Engineer: The target is a DinB family protein from Exiguobacterium: MPDKTNTLHLFSTYLEWLDSLIDIDEATWDTPLATGKWSMKAIILHMTNWDDYLMRETVPALQTGREVVFPEFDAFNQRAIDQVERGISSHDVLAEARSTRQTLIESIERRGTLSADAEATLFHILEEFIEHDRHHEHQIDTFLHRSGQEKPS

The starting binder is a nanobody: QVQLQESGGGLVQPGGSLRLSCAASGSIYSIQGRGWYRQAPGKQREQVATITRDGKTNYADSVKGRFTISRDNAKNTVYLQMNSLKPEDTAVYYCNALVMVGMDGRGESWGQGTQVTVSS

The two are predicted to dock like this:
């Protein structure tokens, strides 16, 4: 049963999972998970872009009593594809993902006093994003295992 | 995971009205769109009305002008107002939600359905 401290802890475990990818080779990072699917680069950039959205738009909306509004998903998600096409390295993908998630966690910790409804909304969104993290972590872990690229533990 | 619960079905005379409701719970921020479908005995399920996240609506030709989809974001509920009902509208009505499932694809969640019967 998650409470607020446990939810923030679970949200931060993504950082540990990211660290487990540090020795995966560039060719693997660039390989689509399956025909017509995204690569690890695209998936992790996608997660980073949503973390950035939460930090820039969602937390401020809750702090000021505004409605939380998410963009149309397909158009927003195209950003990660465009970033991969421009040739970002796996090192930079990891660095950006780690920095963005850490900064988002800090902004949530510094959120101040929210209304009861805004506080509940924030933590409901975090729980959804933890499920989203686990989904993508599982996709990538399965791909790496199938490819013979085991993560250091 | 998104759970959907329909309500508001029943028996009504031709020309009558009903309002169906569909409440969503769970991973509601993953929903891109909501809709109503119906299935009469022996027929394929057909789209009746949809509403996108940005509020754009779409209707089957057979219900245009008679049915209206709307939503209440505070209650995570969509409605189907059905006016000028005909015997041909008799069906089980299902709500659905189009859900973004990571980057790998899209999913749908379905309610259990509510019976609408239009009979003299």
């Amino acid at each position: 049963m998650p409470d607020k401290t446990n939810t923030l802890h679970l949200f931060s475990t993504y950082l540990e999972w990211l660290d487990s990818l540090i020795d995966i080779d560039e060719a693997t990072w660039d390989t689509p998970l399956a025909t017509g699917k995204w690569s690890m680069k695209a998936i992790i950039l996608h997660m980073t872009n949503w973390d950035d959205y939460l930090m820039r738009e969602t937390v401020p909306a809750l702090q000021t009593g505004r409605e939380v509004v998410f963009p149309e998903f397909d158009a927003f998600n195209q950003r990660a594809i465009d970033q991969v096409e421009r040739g970002i390295s796996s090192h930079d993908v990891l660095a950006e993902a780690r920095s963005t998630r850490q900064t988002l966690i800090e902004s949530i910790e510094r959120r101040g006093t929210l209304s009861a409804d805004a506080e509940a909304t924030l933590f409901h969104i975090l729980e959804e994003f933890i499920e989203h993290d686990r989904h993508h972590e599982h996709q990538i872990d399965t791909f790496l295992h199938r490819s013979g690229q085991e993560k250091p533990s | 995971q998104v759970q959907l619960q329909e309500s508001g079905g029943g028996l009504v005379q031709p020309g009558g009205s009903l309002r169906l409701s569909c409440a969503a719970s769970g991973s509601i921020y993953s929903i891109q769109g909501r809709g109503w479908y119906r299935q009469a005995p022996g027929k394929q399920r057909e789209q009746v009305a949809t509403i996108t996240r940005d509020g754009k609506t779409n209707y089957a030709d057979s219900v245009k002008g008679r049915f209206t989809i709307s939503r209440d974001n505070a209650k995570n509920t969509v409605y189907l107002q059905m006016n000028s009902l005909k015997p041909e509208d008799t069906a089980v009505y299902y709500c659905n939600a189009l859900v973004m499932v990571g980057m790998d694809g899209r999913g749908e969640s379905w309610g259990q359905g509510t019976q609408v019967t239009v009979s003299s």

Which part of the target are we looking at?

Analyst: The site combines a loop, E67 to E72, with helical residues, among them aromatic W50, F73 and F129, acidic D74 and E128, and several histidines. Numbering runs sequentially along each chain, without an antibody scheme. All structures and binding outcomes here are computed, and none has been measured.

Engineer: Trial 1 makes G26->L and Y29->F in the nanobody's CDR1. What do the old residues touch?

Analyst: The starting design has no reliable placement on the target, so neither has assignable contacts. Predicted affinity falls, and the variant is also unplaced. Nothing separates the added bulk at 26 from the lost hydroxyl at 29. The start remains the parent, the design each trial builds on.

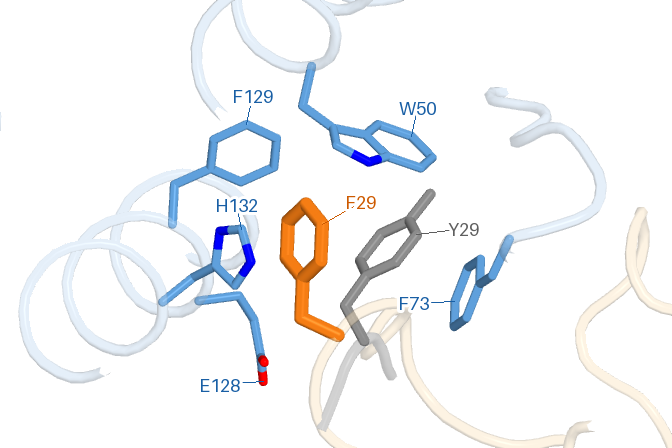
Y29->F near target W50, F73, E128, F129 and H132, with the old binder laid onto the new pose, the old side chain gray, the new one orange and target residues blue. These views use one predicted model apiece and draw its polar contacts as dashes; the text goes by what most predictions agree on, which may be fewer bonds.

Engineer: Trial 2 is Y29->N alone.

Analyst: Again the tyrosine has no known partners. This variant is predicted to bind more weakly and is dropped. Its position is uncertain too, so contacts cannot explain the cost of trading a ring for a small amide.

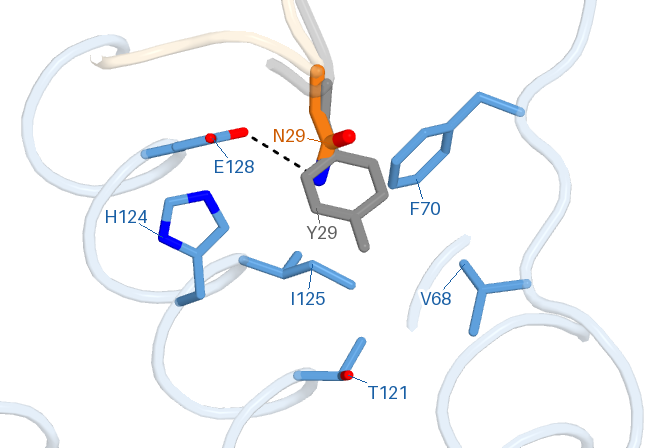
Y29->N with target V68, F70, T121, H124, I125 and E128.

Engineer: What about trial 3, Y29->F with M103->R in CDR3?

Analyst: Neither old residue can be located against the target. Predicted affinity falls, so the parent stays. With no trustworthy pose, I cannot choose between the missing hydroxyl and the new charge as the cause.

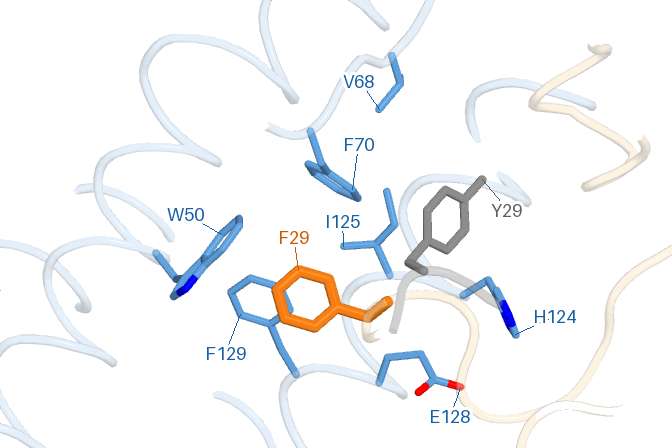
Y29->F with target W50, V68, F70, H124, I125, E128 and F129.

Engineer: Trial 4 tries G26->S.

Analyst: The glycine has no established contact, and the serine version is predicted to bind more weakly. It is dropped, still without a dependable pose. Since both replacements of G26 accompany a decline, the loop may need glycine's flexibility, but that is a guess.

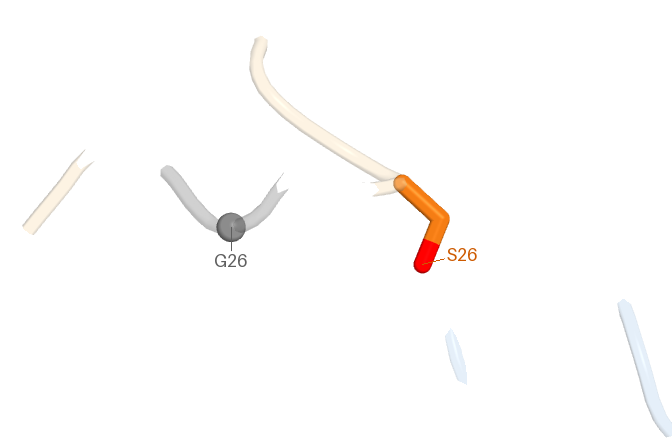
G26->S, with the old binder laid onto the new pose and no target residue close enough to draw.

Engineer: Trial 5 changes CDR3 with M100->V and G105->R.

Analyst: Both start without defined partners. Predicted affinity rises, and both replacements enter the parent. The nanobody now has a credible pose, in which V100 packs against target F73 and R105 just grazes the same ring. A compact hydrophobic side chain plausibly suits that aromatic surface, though neither replacement can take the credit alone.

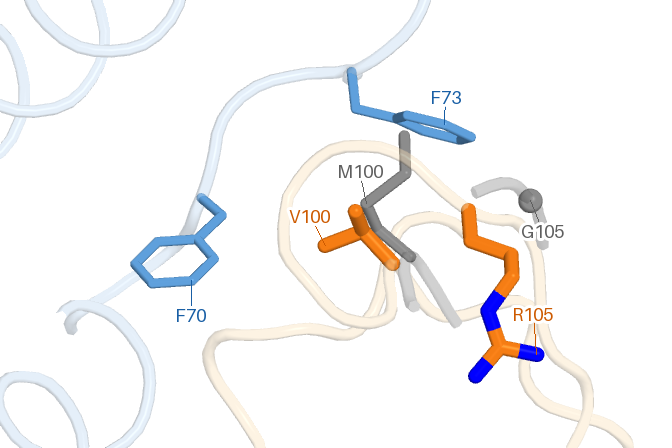
M100->V and G105->R beside target F70 and F73, with the old binder laid onto the new pose.

Engineer: Trial 6 combines Y29->T, S30->T and G102->L.

Analyst: In the parent, Y29 lies against target V68, F70, T121, I125 and E128. It hydrogen bonds to E128 and pairs backbone to backbone with F70. S30 brushes F70, and G102 brushes target H132. Predicted affinity falls sharply, and the pose is no longer reliable. Threonine is probably too small to fill the tyrosine's place, although the other replacements may contribute. None is kept.

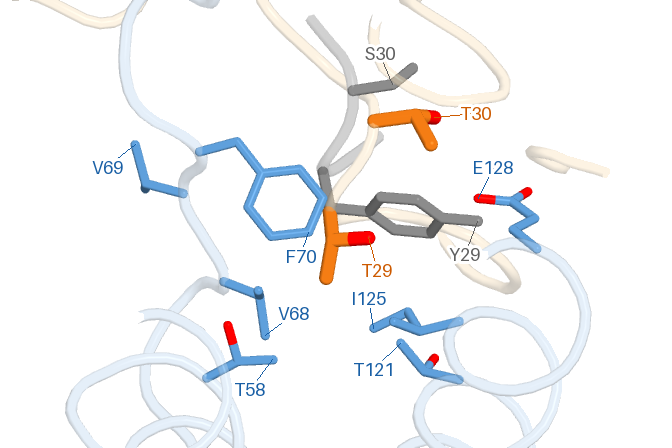
Y29->T and S30->T with target T58, V68, V69, F70, T121, I125 and E128.

Engineer: Trial 7 is G102->N by itself.

Analyst: That glycine makes only the faint contact with H132. The variant is predicted to bind more tightly and becomes the parent. N102 still only skims H132, and the differences lie elsewhere. Binder S27 gains a hydrogen bond to target H124, and binder D104 gains hydrogen bonds to H46 and H132, while binder Q32 stops packing on F73. Asparagine may steady CDR3 in a shape that presents D104 to the histidines.

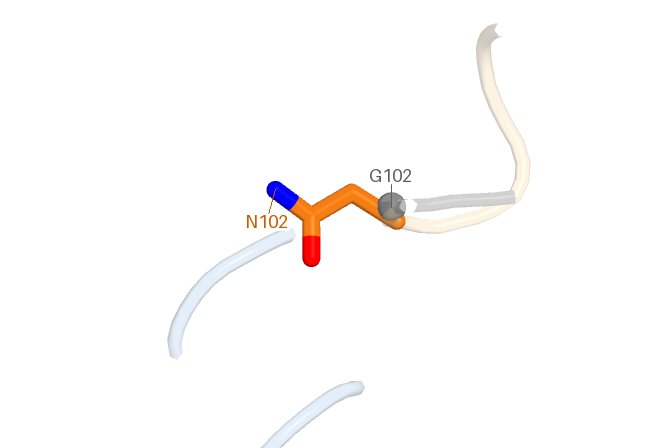
G102->N, with no target residue close enough to draw.

Engineer: Trial 8 returns to position 100 with V100->I.

Analyst: The valine rests on target F73. With isoleucine, predicted affinity rises, and the replacement is carried forward. I100 keeps F73 and also reaches F70. It has the same branching near the backbone and an extra carbon, which likely fills more of the hydrophobic space beside those rings.

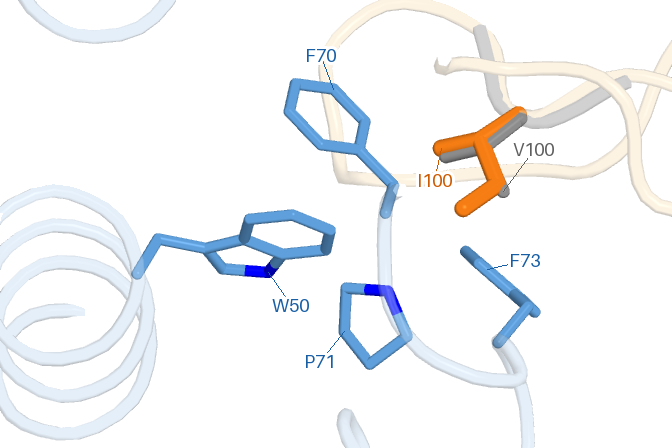
V100->I with target W50, F70, P71 and F73.

Engineer: Trial 9 brings I28->T in CDR1, K56->T in CDR2 and R106->K in CDR3.

Analyst: I28 and K56 have no consistent target contact. R106 packs on F73 and forms a salt bridge with target D74. The combination is predicted to bind more tightly, so all three join the parent. The threonines also lack steady partners, and K106 does what the arginine did. Elsewhere, binder R53 now packs on target P71. A small shift in how the loops sit may be responsible, but the contacts single out no replacement.

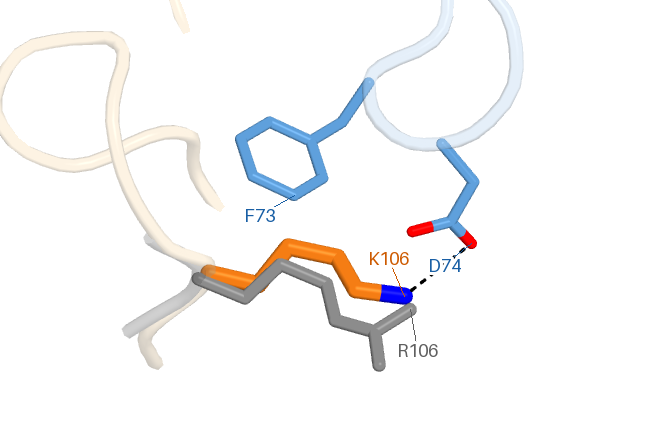
R106->K with target F73 and D74.

Engineer: Trial 10 makes Y29->R, R53->Y and D104->E.

Analyst: Y29 still has its packing and its bonds to F70 and E128. R53, in CDR2, lies on P71 and hydrogen bonds to the backbone of target F70 and P71. D104 hydrogen bonds to H46, H132 and H136. Predicted affinity falls steeply, the placement becomes uncertain, and the parent is unchanged. Any of them could be responsible: arginine puts charge beside hydrophobic residues, tyrosine lacks arginine's array of donors, and glutamate may overreach the histidines.

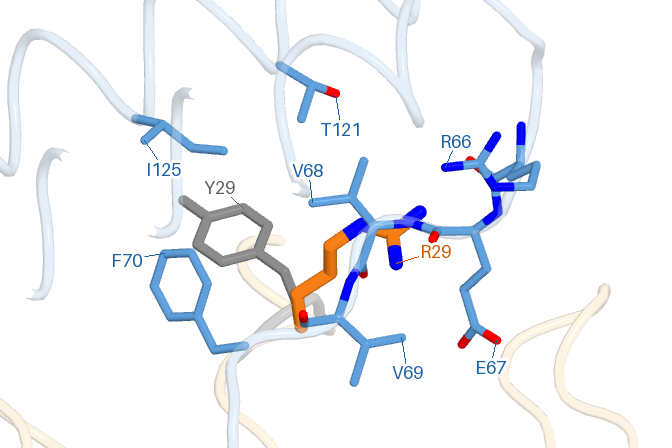
Y29->R with target R66, E67, V68, V69, F70, T121 and I125, the variant laid onto the earlier design's pose.

Engineer: Trial 11 is Y29->K alone.

Analyst: The tyrosine sits between V68 and F70 of the target loop and T121, I125 and E128 of the helix. With lysine, the nanobody is predicted to bind far more weakly and has no dependable pose, so we keep the parent. Lysine could in principle pair with E128, but a thin, charged chain seems a poor substitute for a broad ring.

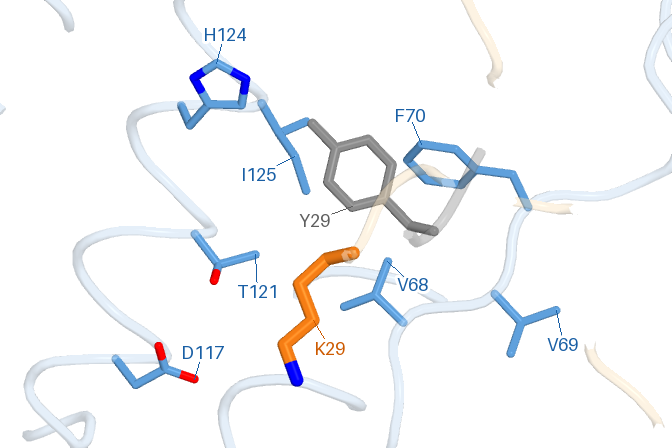
Y29->K with target V68, V69, F70, D117, T121, H124 and I125.

Engineer: And trial 12, Y29->L?

Analyst: It replaces the same ring, with the same packing and bond to E128. Predicted affinity again falls a long way, the pose is lost, and tyrosine stays. Hydrophobicity alone appears insufficient, since leucine lacks the flat face, the reach and the hydroxyl. Every replacement so far at 29, including phenylalanine in the unplaced variants, removes at least part of that combination.

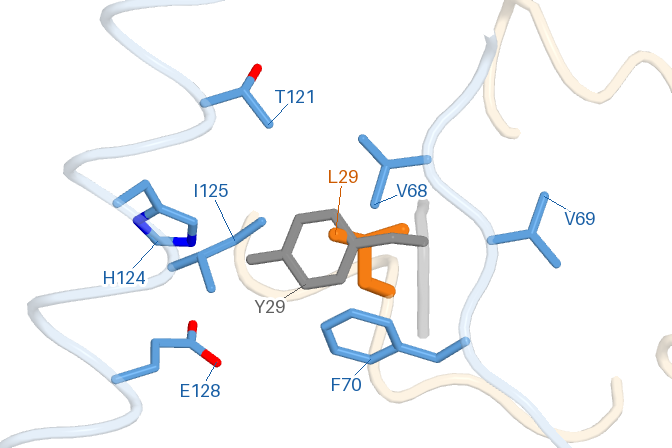
Y29->L with target V68, V69, F70, T121, H124, I125 and E128.

Engineer: Trial 13 tries R105->S.

Analyst: R105 only grazes target F73. Predicted affinity is essentially unchanged, and the parent keeps arginine. Serine makes a similarly marginal contact, so neither length nor charge seems important here. That hints that position 100 mattered more in trial 5, though glycine itself is not retested at 105.

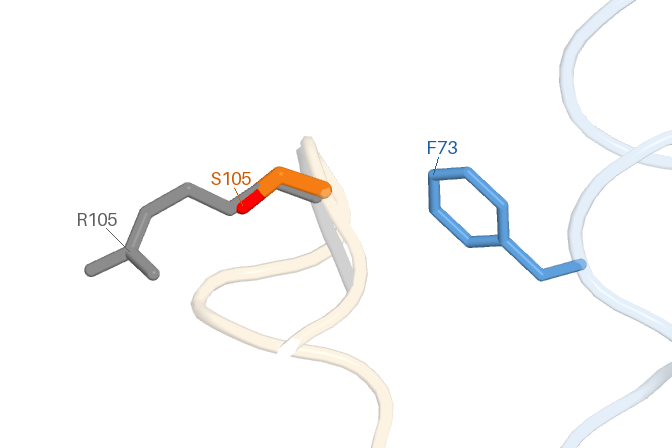
R105->S beside target F73.

Engineer: Trial 14 is K106->T.

Analyst: K106 packs on F73 and makes the salt bridge to D74. The variant is predicted to bind about as tightly as the parent, which retains lysine. T106 preserves the packing without the salt bridge. The charge pair therefore seems to add little, perhaps because water competes for both partners.

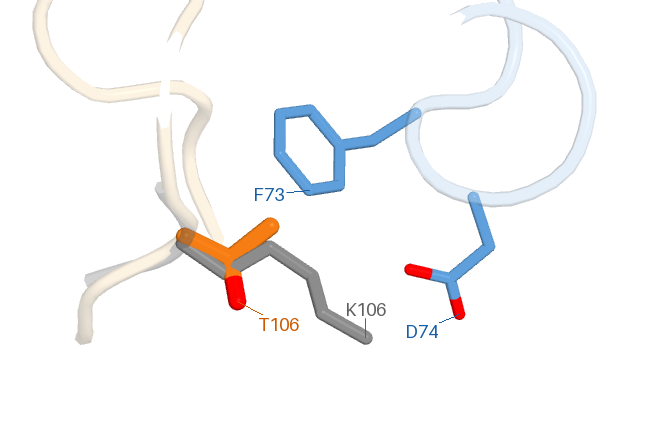
K106->T with target F73 and D74.

Engineer: Trial 15 combines S27->V, Y29->N and K106->R.

Analyst: S27 hydrogen bonds to target H124 and E128, Y29 spans the loop and helix, and K106 meets F73 and D74. There is a large fall in predicted affinity, with no reliable pose, and the variant is dropped. Arginine has already made those contacts at 106, so suspicion rests on CDR1. Valine's side chain cannot hydrogen bond and asparagine has no ring, but their effects are not separated.

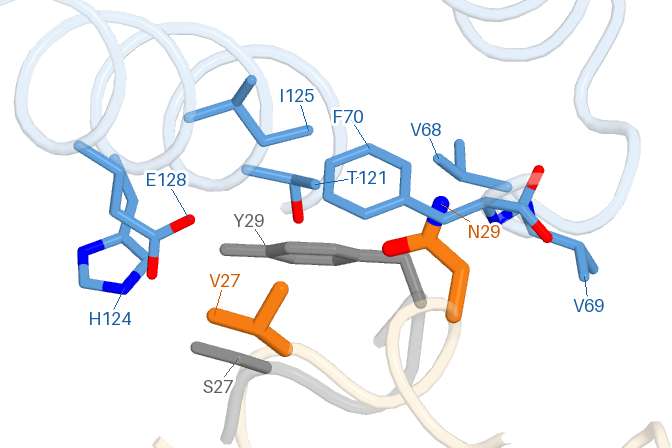
Y29->N and S27->V with target V68, V69, F70, T121, H124, I125 and E128, the variant laid onto the earlier design's pose.

Engineer: Which design comes out best overall?

Analyst: The one from trial 9, which differs from the start by I28->T, K56->T, M100->I, G102->N, G105->R and R106->K. It has a confidently modelled interface and is predicted to bind far more tightly than the start.

Its sequence is: QVQLQESGGGLVQPGGSLRLSCAASGSTYSIQGRGWYRQAPGKQREQVATITRDGTTNYADSVKGRFTISRDNAKNTVYLQMNSLKPEDTAVYYCNALVIVNMDRKGESWGQGTQVTVSS

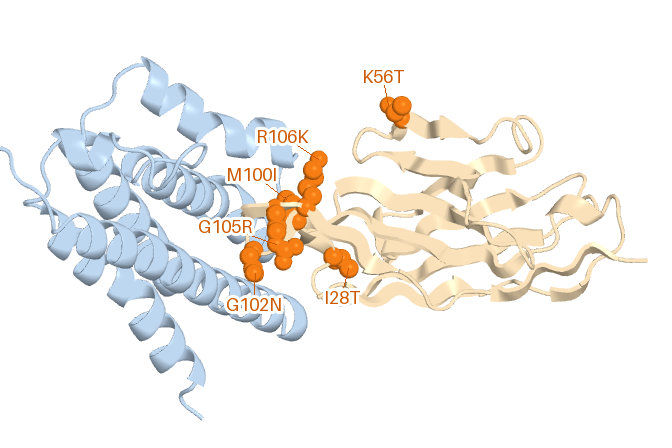
The whole final complex, with the target pale blue, the binder pale orange and side chains that differ from the start as orange spheres.

Engineer: So what does this target want from a binder?

Analyst: The predictions favor tyrosine at binder position 29, packed between loop and helix and bonded to target E128. They also favor hydrophobic cover for the target's aromatic patch: I100 against W50, F70 and F73, and M103 against W50, F129 and H132, with its backbone bonded to N77. Asparagine is preferred over glycine at 102, apparently for an indirect reason.

Polar side chains complete the modelled interface, though none of these is tested alone. Binder S27 bonds to H124 and E128, and D104 to H46, H132 and H136. Q32 bonds to the backbone of P71 and F73 and packs on F73 in this design, while R53 bonds to the backbone of F70 and P71.

Positions 105 and 106 each tolerate a small polar residue, so positive charge there looks optional. The predictions argue most strongly against smaller, aliphatic or charged replacements for Y29, and against changing several well-connected residues at once.